# A nanobody against a ParB/Sulfiredoxin domain protein, mutation by mutation

The target is the ParB/Sulfiredoxin domain-containing protein from Actinomycetes.

Target sequence: MSADASAPDVSFEELVARMPPSVREVFPPDRWKIGKLWALELRTEPVEVADLVWMFDLPLWQLNGEPFRVTPRQVTETPMNFRDHYQRVMDADLDFPIHLVAYRGRLVVLDGVHRLLKAHFLRRRWIEGKIATAAQLQECVGP

Starting nanobody, numbered sequentially along the chain: QVQLQESGGGLVQPGGSLRLSCAASGTISNDEGQGWYRQAPGKERELVASIANFYFTDYAESVEGRFTISRDNVKNTLYLQMNSLKPEDTAMYYCRDGISESWGQGTQVTVSS

Modelled complex:
Amino acid sequence: MSADASAPDVSFEELVARMPPSVREVFPPDRWKIGKLWALELRTEPVEVADLVWMFDLPLWQLNGEPFRVTPRQVTETPMNFRDHYQRVMDADLDFPIHLVAYRGRLVVLDGVHRLLKAHFLRRRWIEGKIATAAQLQECVGP
Amino acid sequence: QVQLQESGGGLVQPGGSLRLSCAASGTISNDEGQGWYRQAPGKERELVASIANFYFTDYAESVEGRFTISRDNVKNTLYLQMNSLKPEDTAMYYCRDGISESWGQGTQVTVSS
């Protein structure tokens, strides 16, 4: 049996193919690597939650293993229908800054949308974030 | 807080294989990254493999082609398949969930020549 793409090695191309246009349009298209993003030496700074809530309308979250099916707004409006995501929001630890990039005139959260939603639930004006420039994010692309 | 439990380590000969598991007490989601780290005696903990929502898997150069990270969203479990093991892979292995810096107890992998 050849290695099927069942979950463990969803290729970048396969993930992009599943990505709704609304998500694809707002994220940088490059294949940046999360481990490199986490390793960047970025200053932690406060970011206004209000500048980020537009992301709550994007279907960023999986449903039963299928990516791009659930919006953070759906979790907000009907949390009992999305108990796994709701619990993950409640488990989030706001002591750990989210990671963002400035892209097409706005800040885009690359890692930490559950933490962002928690900050929103707690009515926080600010969330701690690490903002990469486009050049810094490019350092996270490829080998 | 999410509690993590690693398992699947052991003693293996060079060239052997092991599969590590990371069970979480809370929901593991592919919306925020997860990863496997290792720490050899006297060395700093290093990232071995990571898996992110729509930006998929990534590996340290030393393990690329030999290790595979995966998730089972039904079982809420993160895996690391380790093939072609070498003595330098000997380390305590830990999983990480991106929503916290909490670590599990780890699982020891020993590759003896």

All structures and binding outcomes here are computer predictions; nothing has been measured in the lab.

## CDR1 and the tip of CDR3

The first variant combined E32H and G33K, neighbors in the nanobody's first loop, CDR1. Glu32 formed a salt bridge with the target's Arg88 and sat against its His114, while Gly33 made only slight contact with the target's Ile34, Trp38 and Asp111. The pair was strongly disfavored by the calculation, and the starting design was kept. The model settled on no reliable binding arrangement, so there were no new contacts to read. Losing the negative charge opposite Arg88 probably hurt, though the two mutations can't be separated.

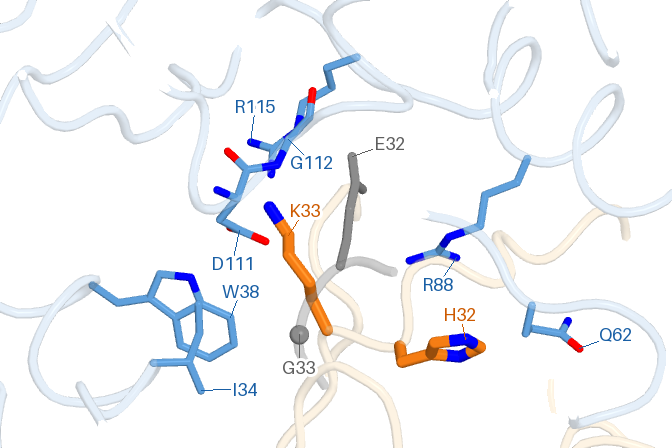
Close-up of E32H and G33K, laid onto the earlier design's pose, with old side chains gray, new ones orange and target residues, including Arg88 and Asp111, blue. Throughout, dashed lines are the polar contacts of just the one model drawn; the discussion ignores those that don't recur across predictions.

Next came S100M, near the end of CDR3. Ser100 lightly touched the target's Asp93 and Phe96. The predicted effect was close to nil, and the mutation was not carried forward. Met100 still grazed Phe96 but no longer reached Asp93, so the larger, greasier side chain apparently found no useful new partner.

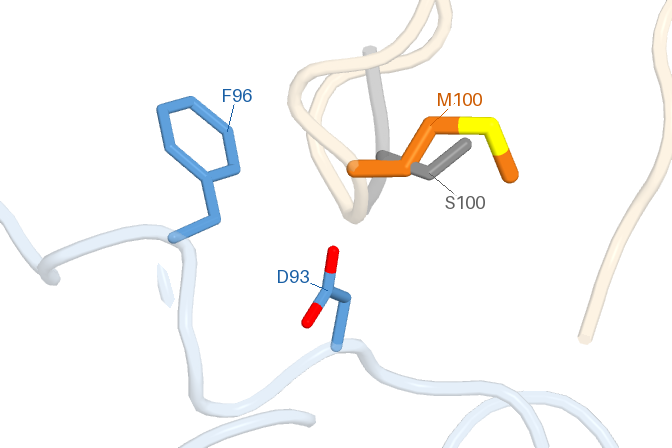
Close-up of S100M with the target's Asp93 and Phe96.

The next variant carried four mutations: N30D and G33P in CDR1, A52I in CDR2 and I99S in CDR3. Asn30 brushed the target's Gln62, and Gly33 had the slight contacts already described. Ala52 lay against the target's Ile34, and Ile99 against its Arg88, Asp91 and Ala92. This variant was predicted to bind far worse, so the starting design stayed in place. Again no trustworthy pose emerged. Replacing Ile99 with a small polar serine may have cost hydrophobic contact, but any of the four could be responsible.

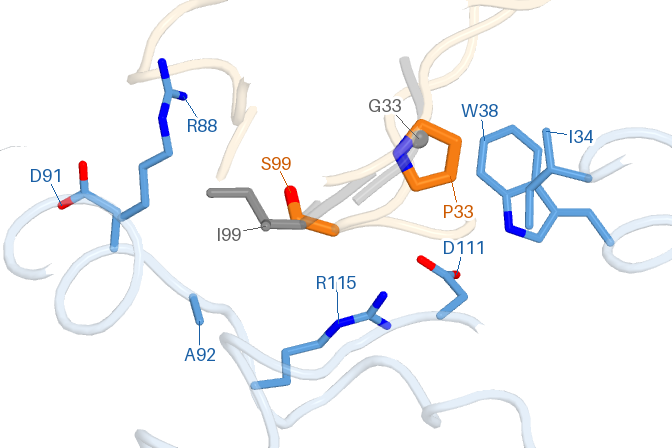
Close-up of I99S and G33P with target residues including Arg88, Asp91, Ala92 and Trp38.

## All three loops around Arg88 and Phe12

Another four-part variant joined T27S and N30D in CDR1, F56L in CDR2 and S100T in CDR3. Thr27 sat against the target's Asp84, and its backbone hydrogen-bonded to Arg88. Phe56 lay against the target's Phe12 and Arg31; Asn30 and Ser100 made only light contacts. The combination was predicted to improve binding and became the best design so far. Ser27 kept the backbone bond to Arg88, Leu56 reached Leu15 as well as Phe12 and Arg31, and Thr100 settled against Phe96. Asp30 had no lasting contact. Leu56 suits its hydrophobic neighbors, but the gain belongs to the group, not to any one member.

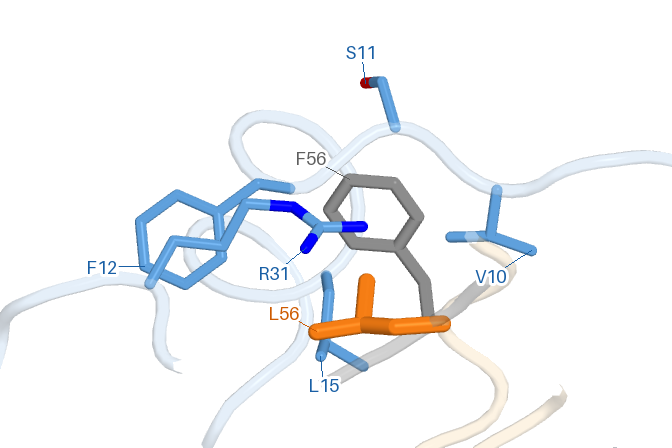
Close-up of F56L with target residues including Phe12, Leu15 and Arg31.

E32D was then tried alone, shortening the acidic side chain that formed a salt bridge with the target's Arg88. The modelled interaction got stronger, and the mutation was carried forward. Asp32 kept the salt bridge and gained a hydrogen bond to the target's His114, despite sitting near the like-charged Asp111. The likely advantage is that the shorter acid keeps its charge pairing while adding a polar contact.

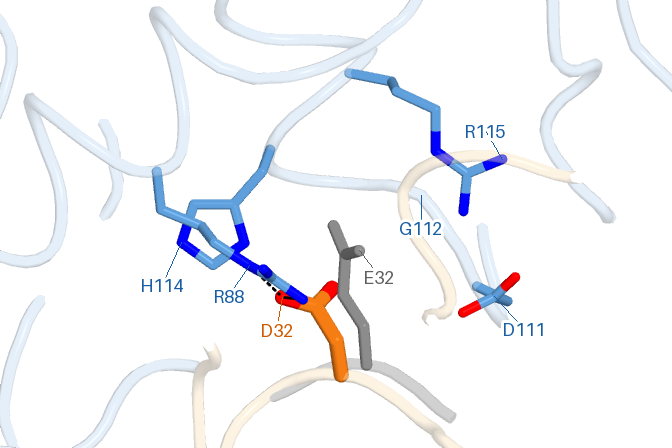
Close-up of E32D with target residues including Arg88, Asp111 and His114.

S29N in CDR1 was paired with I99T in CDR3. Ser29 rested on the target's Arg88. Ile99 lay against Arg88, Asp91 and Ala92, with a backbone-to-backbone hydrogen bond to Asp93. Together the mutations were predicted to impair binding, and the best design so far was unchanged. Asn29 only skimmed Gln62, Asp84 and His85, while Thr99 lost the bond to Asp93 and kept only light contacts. Threonine's greater polarity may suit this spot less well than isoleucine, though S29N could also have contributed.

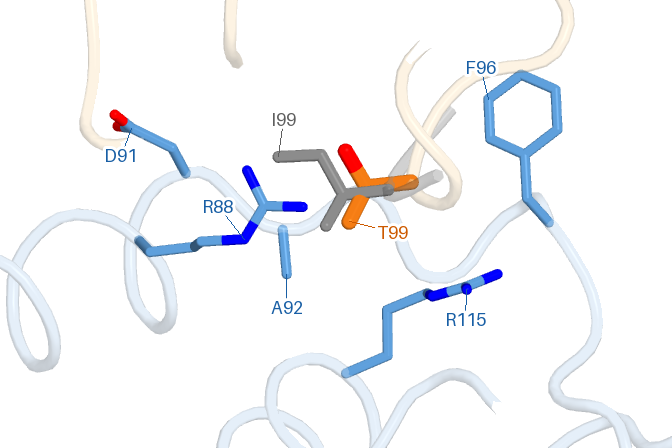
Close-up of I99T with target residues including Arg88, Asp91, Ala92 and Phe96.

S29W tested the same CDR1 position alone, again starting from a serine resting on the target's Arg88. The calculation disfavored it, and serine stayed. Yet Trp29 touched more of the target: Gln62, Asp84, His85 and Arg88. The contacts don't explain the result; a bulky aromatic among mostly polar residues may simply be a poor match.

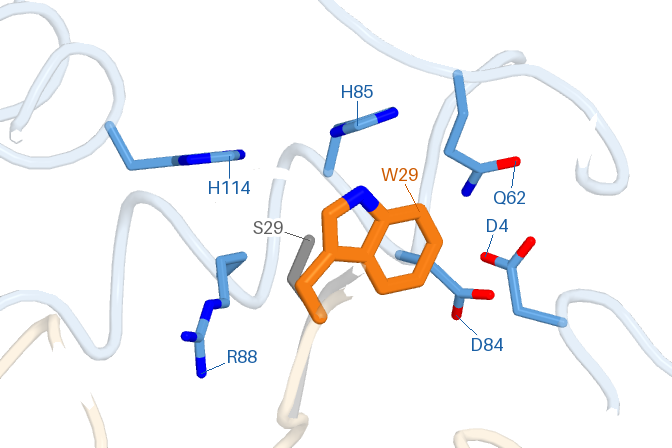
Close-up of S29W with target residues including Gln62, Asp84, His85 and Arg88.

## CDR2 along the hydrophobic patch and Lys33

F54I and Y55L changed two adjacent CDR2 residues. Phe54 lay among the target's Leu15, Gln62, Pro67 and Phe68, and Tyr55 against its Ala7 and Val10. The predicted effect was strongly negative, so neither mutation was kept. Ile54 retained only Leu15, and Leu55 made slight contact with Pro8 and Val10. The smaller, non-aromatic Ile54 probably fills this hydrophobic area less well, though the variant doesn't isolate it.

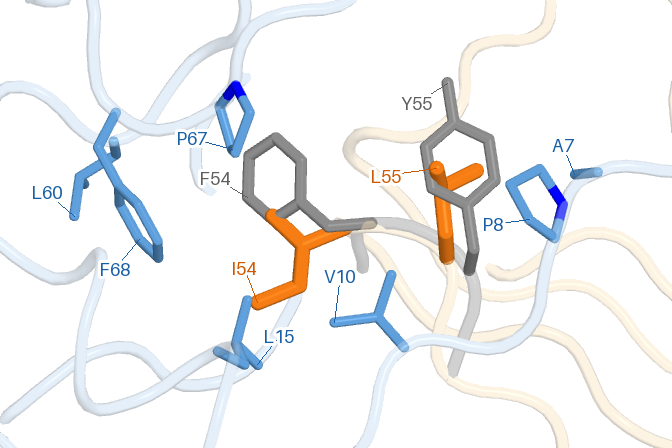
Close-up of F54I and Y55L with target residues including Leu15, Pro67, Phe68 and Val10.

I51D and D58Y came next, also in CDR2. Ile51 had no lasting target contact, whereas Asp58 formed a salt bridge with the target's Arg31 and lay against Lys33. Binding was predicted to be far worse, and the best design so far stood. No dependable pose was found. Removing a negative charge from beside two basic residues is a plausible cause, but I51D may also have mattered.

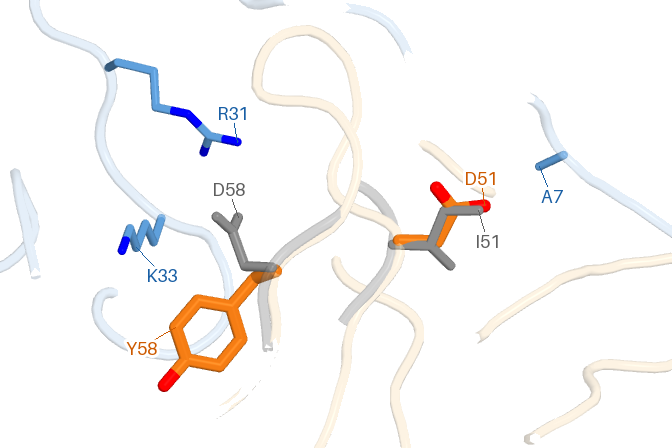
Close-up of D58Y and I51D, laid onto the earlier design's pose, with the target's Arg31 and Lys33.

## CDR1 and CDR3 between Trp61 and Arg88

D31L was combined with I99V. Asp31 lay against the target's Trp61 and Gln62, and its side chain hydrogen-bonded to Gln62's backbone; Ile99 had the contacts described earlier. The modelled interaction got weaker, and both mutations were dropped. The pose shifted: Leu31 moved to Leu60, while Val99 kept Arg88, Ala92 and the Asp93 backbone bond, and met His114. Asp32 no longer lay against Arg88. Losing Asp31's hydrogen bond may have contributed, but the pairing leaves the cause open.

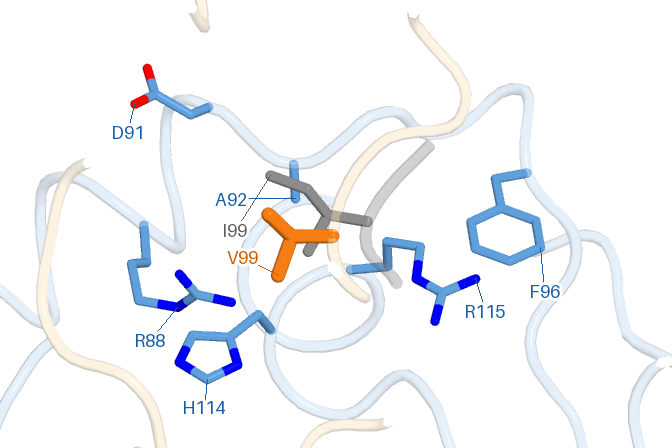
Close-up of I99V with target residues including Arg88, Asp91, Ala92 and His114.

Four mutations followed together: I28E and D32T in CDR1, D58Y in CDR2 and T100K in CDR3. Ile28 lightly touched the target's Arg88, and Asp32 and Asp58 held their salt bridges to Arg88 and Arg31. Thr100 hydrogen-bonded to the target's Asp93. The calculation disfavored this set by a wide margin, and none was retained. The model offered no convincing pose. Two acids facing basic residues disappeared at once, a likely but unisolated cause.

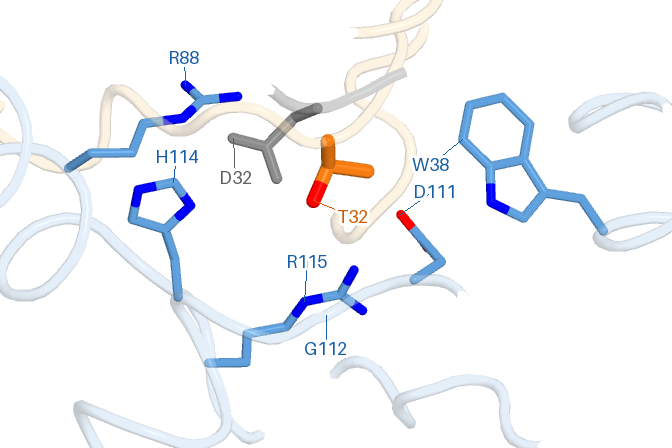
Close-up of D32T, laid onto the earlier design's pose, with target residues including Arg88, Asp111 and His114.

## CDR1 and CDR2 together

Y55G removed a whole side chain from CDR2, one that lay against the target's Ala7 and Val10. Predicted binding was essentially unchanged, and tyrosine was kept for the time being. Gly55 just grazed Val10, and some contacts of Phe54 and Ile99 disappeared. Tyr55's contacts therefore seem to matter little overall.

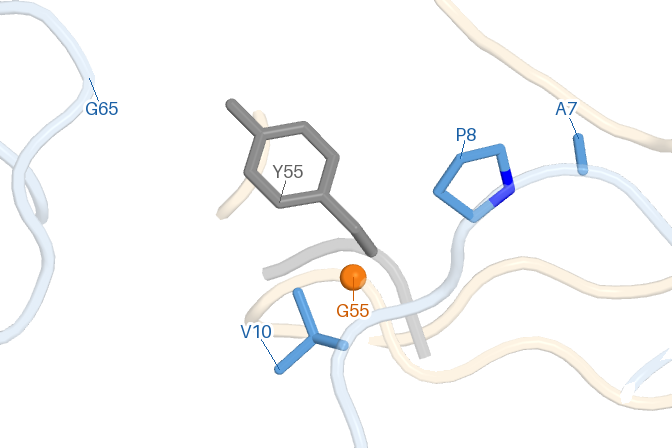
Close-up of Y55G with the target's Ala7, Pro8 and Val10.

Y55G then returned alongside D31I. Asp31 still had its contacts with Trp61 and Gln62, including the backbone hydrogen bond. This pair was favored by the calculation, and both mutations were carried forward. The pose shifted, bringing Ile31 against the target's Phe27 and giving Ser25 a hydrogen bond to Asp91. Since Y55G alone had made no real difference, D31I probably drove the gain. Hydrophobic contact with Phe27 may help, but D31L, tested beside I99V, shows that a greasy residue here is no guarantee.

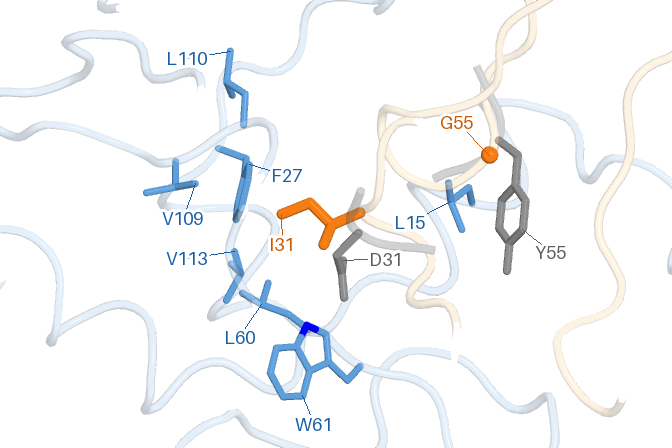
Close-up of D31I and Y55G, with the old binder laid onto the new pose, and target residues including Phe27, Leu60 and Trp61.

I28L in CDR1 was joined by N53F in CDR2. Ile28 made a backbone hydrogen bond to the target's Gln62. Asn53 lay against Trp32, and its side chain hydrogen-bonded to the backbones of the target's Asp30 and Trp32. The pair was predicted to bind better and became the best design so far. Phe53 exchanged those hydrogen bonds for contact with Met19, Phe27 and Trp32, a good setting for an aromatic side chain. Leu28 made only slight contacts, but its share of the gain is unknown.

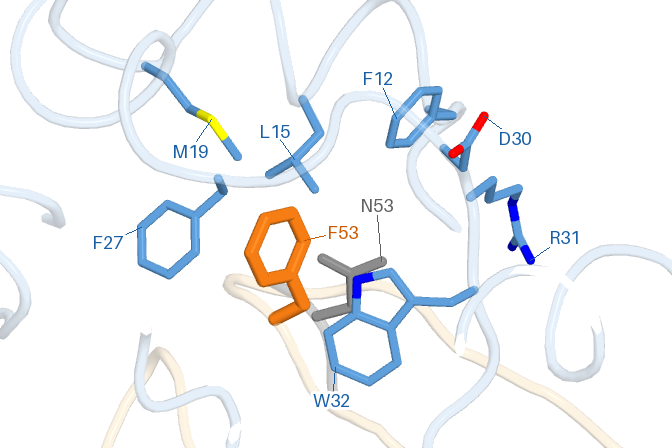
Close-up of N53F with target residues including Met19, Phe27 and Trp32.

D32Q and F53W revisited both loops. Asp32 now hydrogen-bonded through its side chain to the backbones of the target's Gly112 and Val113, and Phe53 lay against Met19, Phe27 and Trp32. The predicted effect was strongly negative, and both mutations were rejected. No reliable pose came out. Tryptophan's extra bulk or the loss of Asp32's charge could be to blame; this variant can't say which.

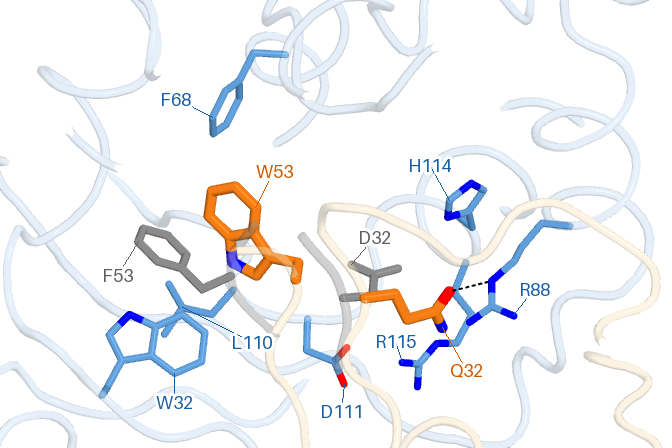
Close-up of D32Q and F53W with target residues including Trp32, Arg88 and Asp111.

The overall best was therefore the design with I28L and N53F added, predicted to bind far better than the start: QVQLQESGGGLVQPGGSLRLSCAASGSLSDIDGQGWYRQAPGKERELVASIAFFGLTDYAESVEGRFTISRDNVKNTLYLQMNSLKPEDTAMYYCRDGITESWGQGTQVTVSS

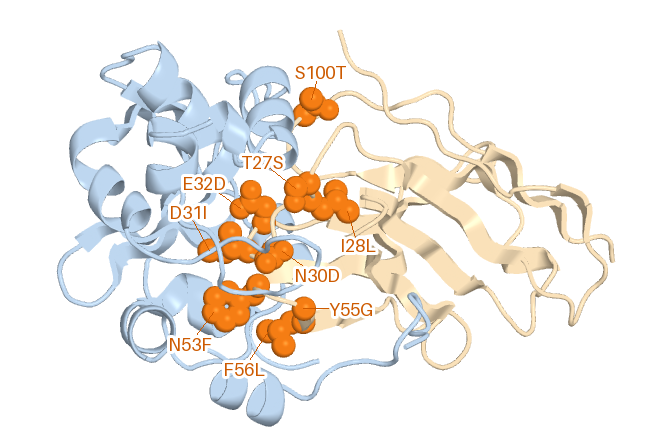
The whole final complex, with the target pale blue, the binder pale orange and the side chains that differ from the start shown as orange spheres.

## What this target wants from a binder

The predictions favor a short acid at position 32: aspartate beat glutamate in a direct test, while His, Thr and Gln appeared only in combinations that fared far worse. Asp58 belongs beside the target's basic Arg31 and Lys33, and both variants with tyrosine there did badly, though never with that change alone. Asp97 forms a salt bridge with Arg88 in the final model, but was never varied.

CDR2 should offer hydrophobic side chains: Phe53 toward Met19, Phe27 and Trp32, Phe54 toward Leu15 and Phe68, and Leu56 toward Phe12 and Leu15. Position 55 can be glycine. Isoleucine looks suitable at 31, and also at 99, where Ser, Thr and Val all came in poorer variants, always with other changes.

It seems wise to keep Ser29, since tryptophan alone weakened predicted binding, and to leave Gly33 small, although Lys and Pro were tested only in company. Position 100 tolerated methionine and accepted threonine within an improved group; lysine there remains doubtful. Above all, more contacts did not always mean a better prediction.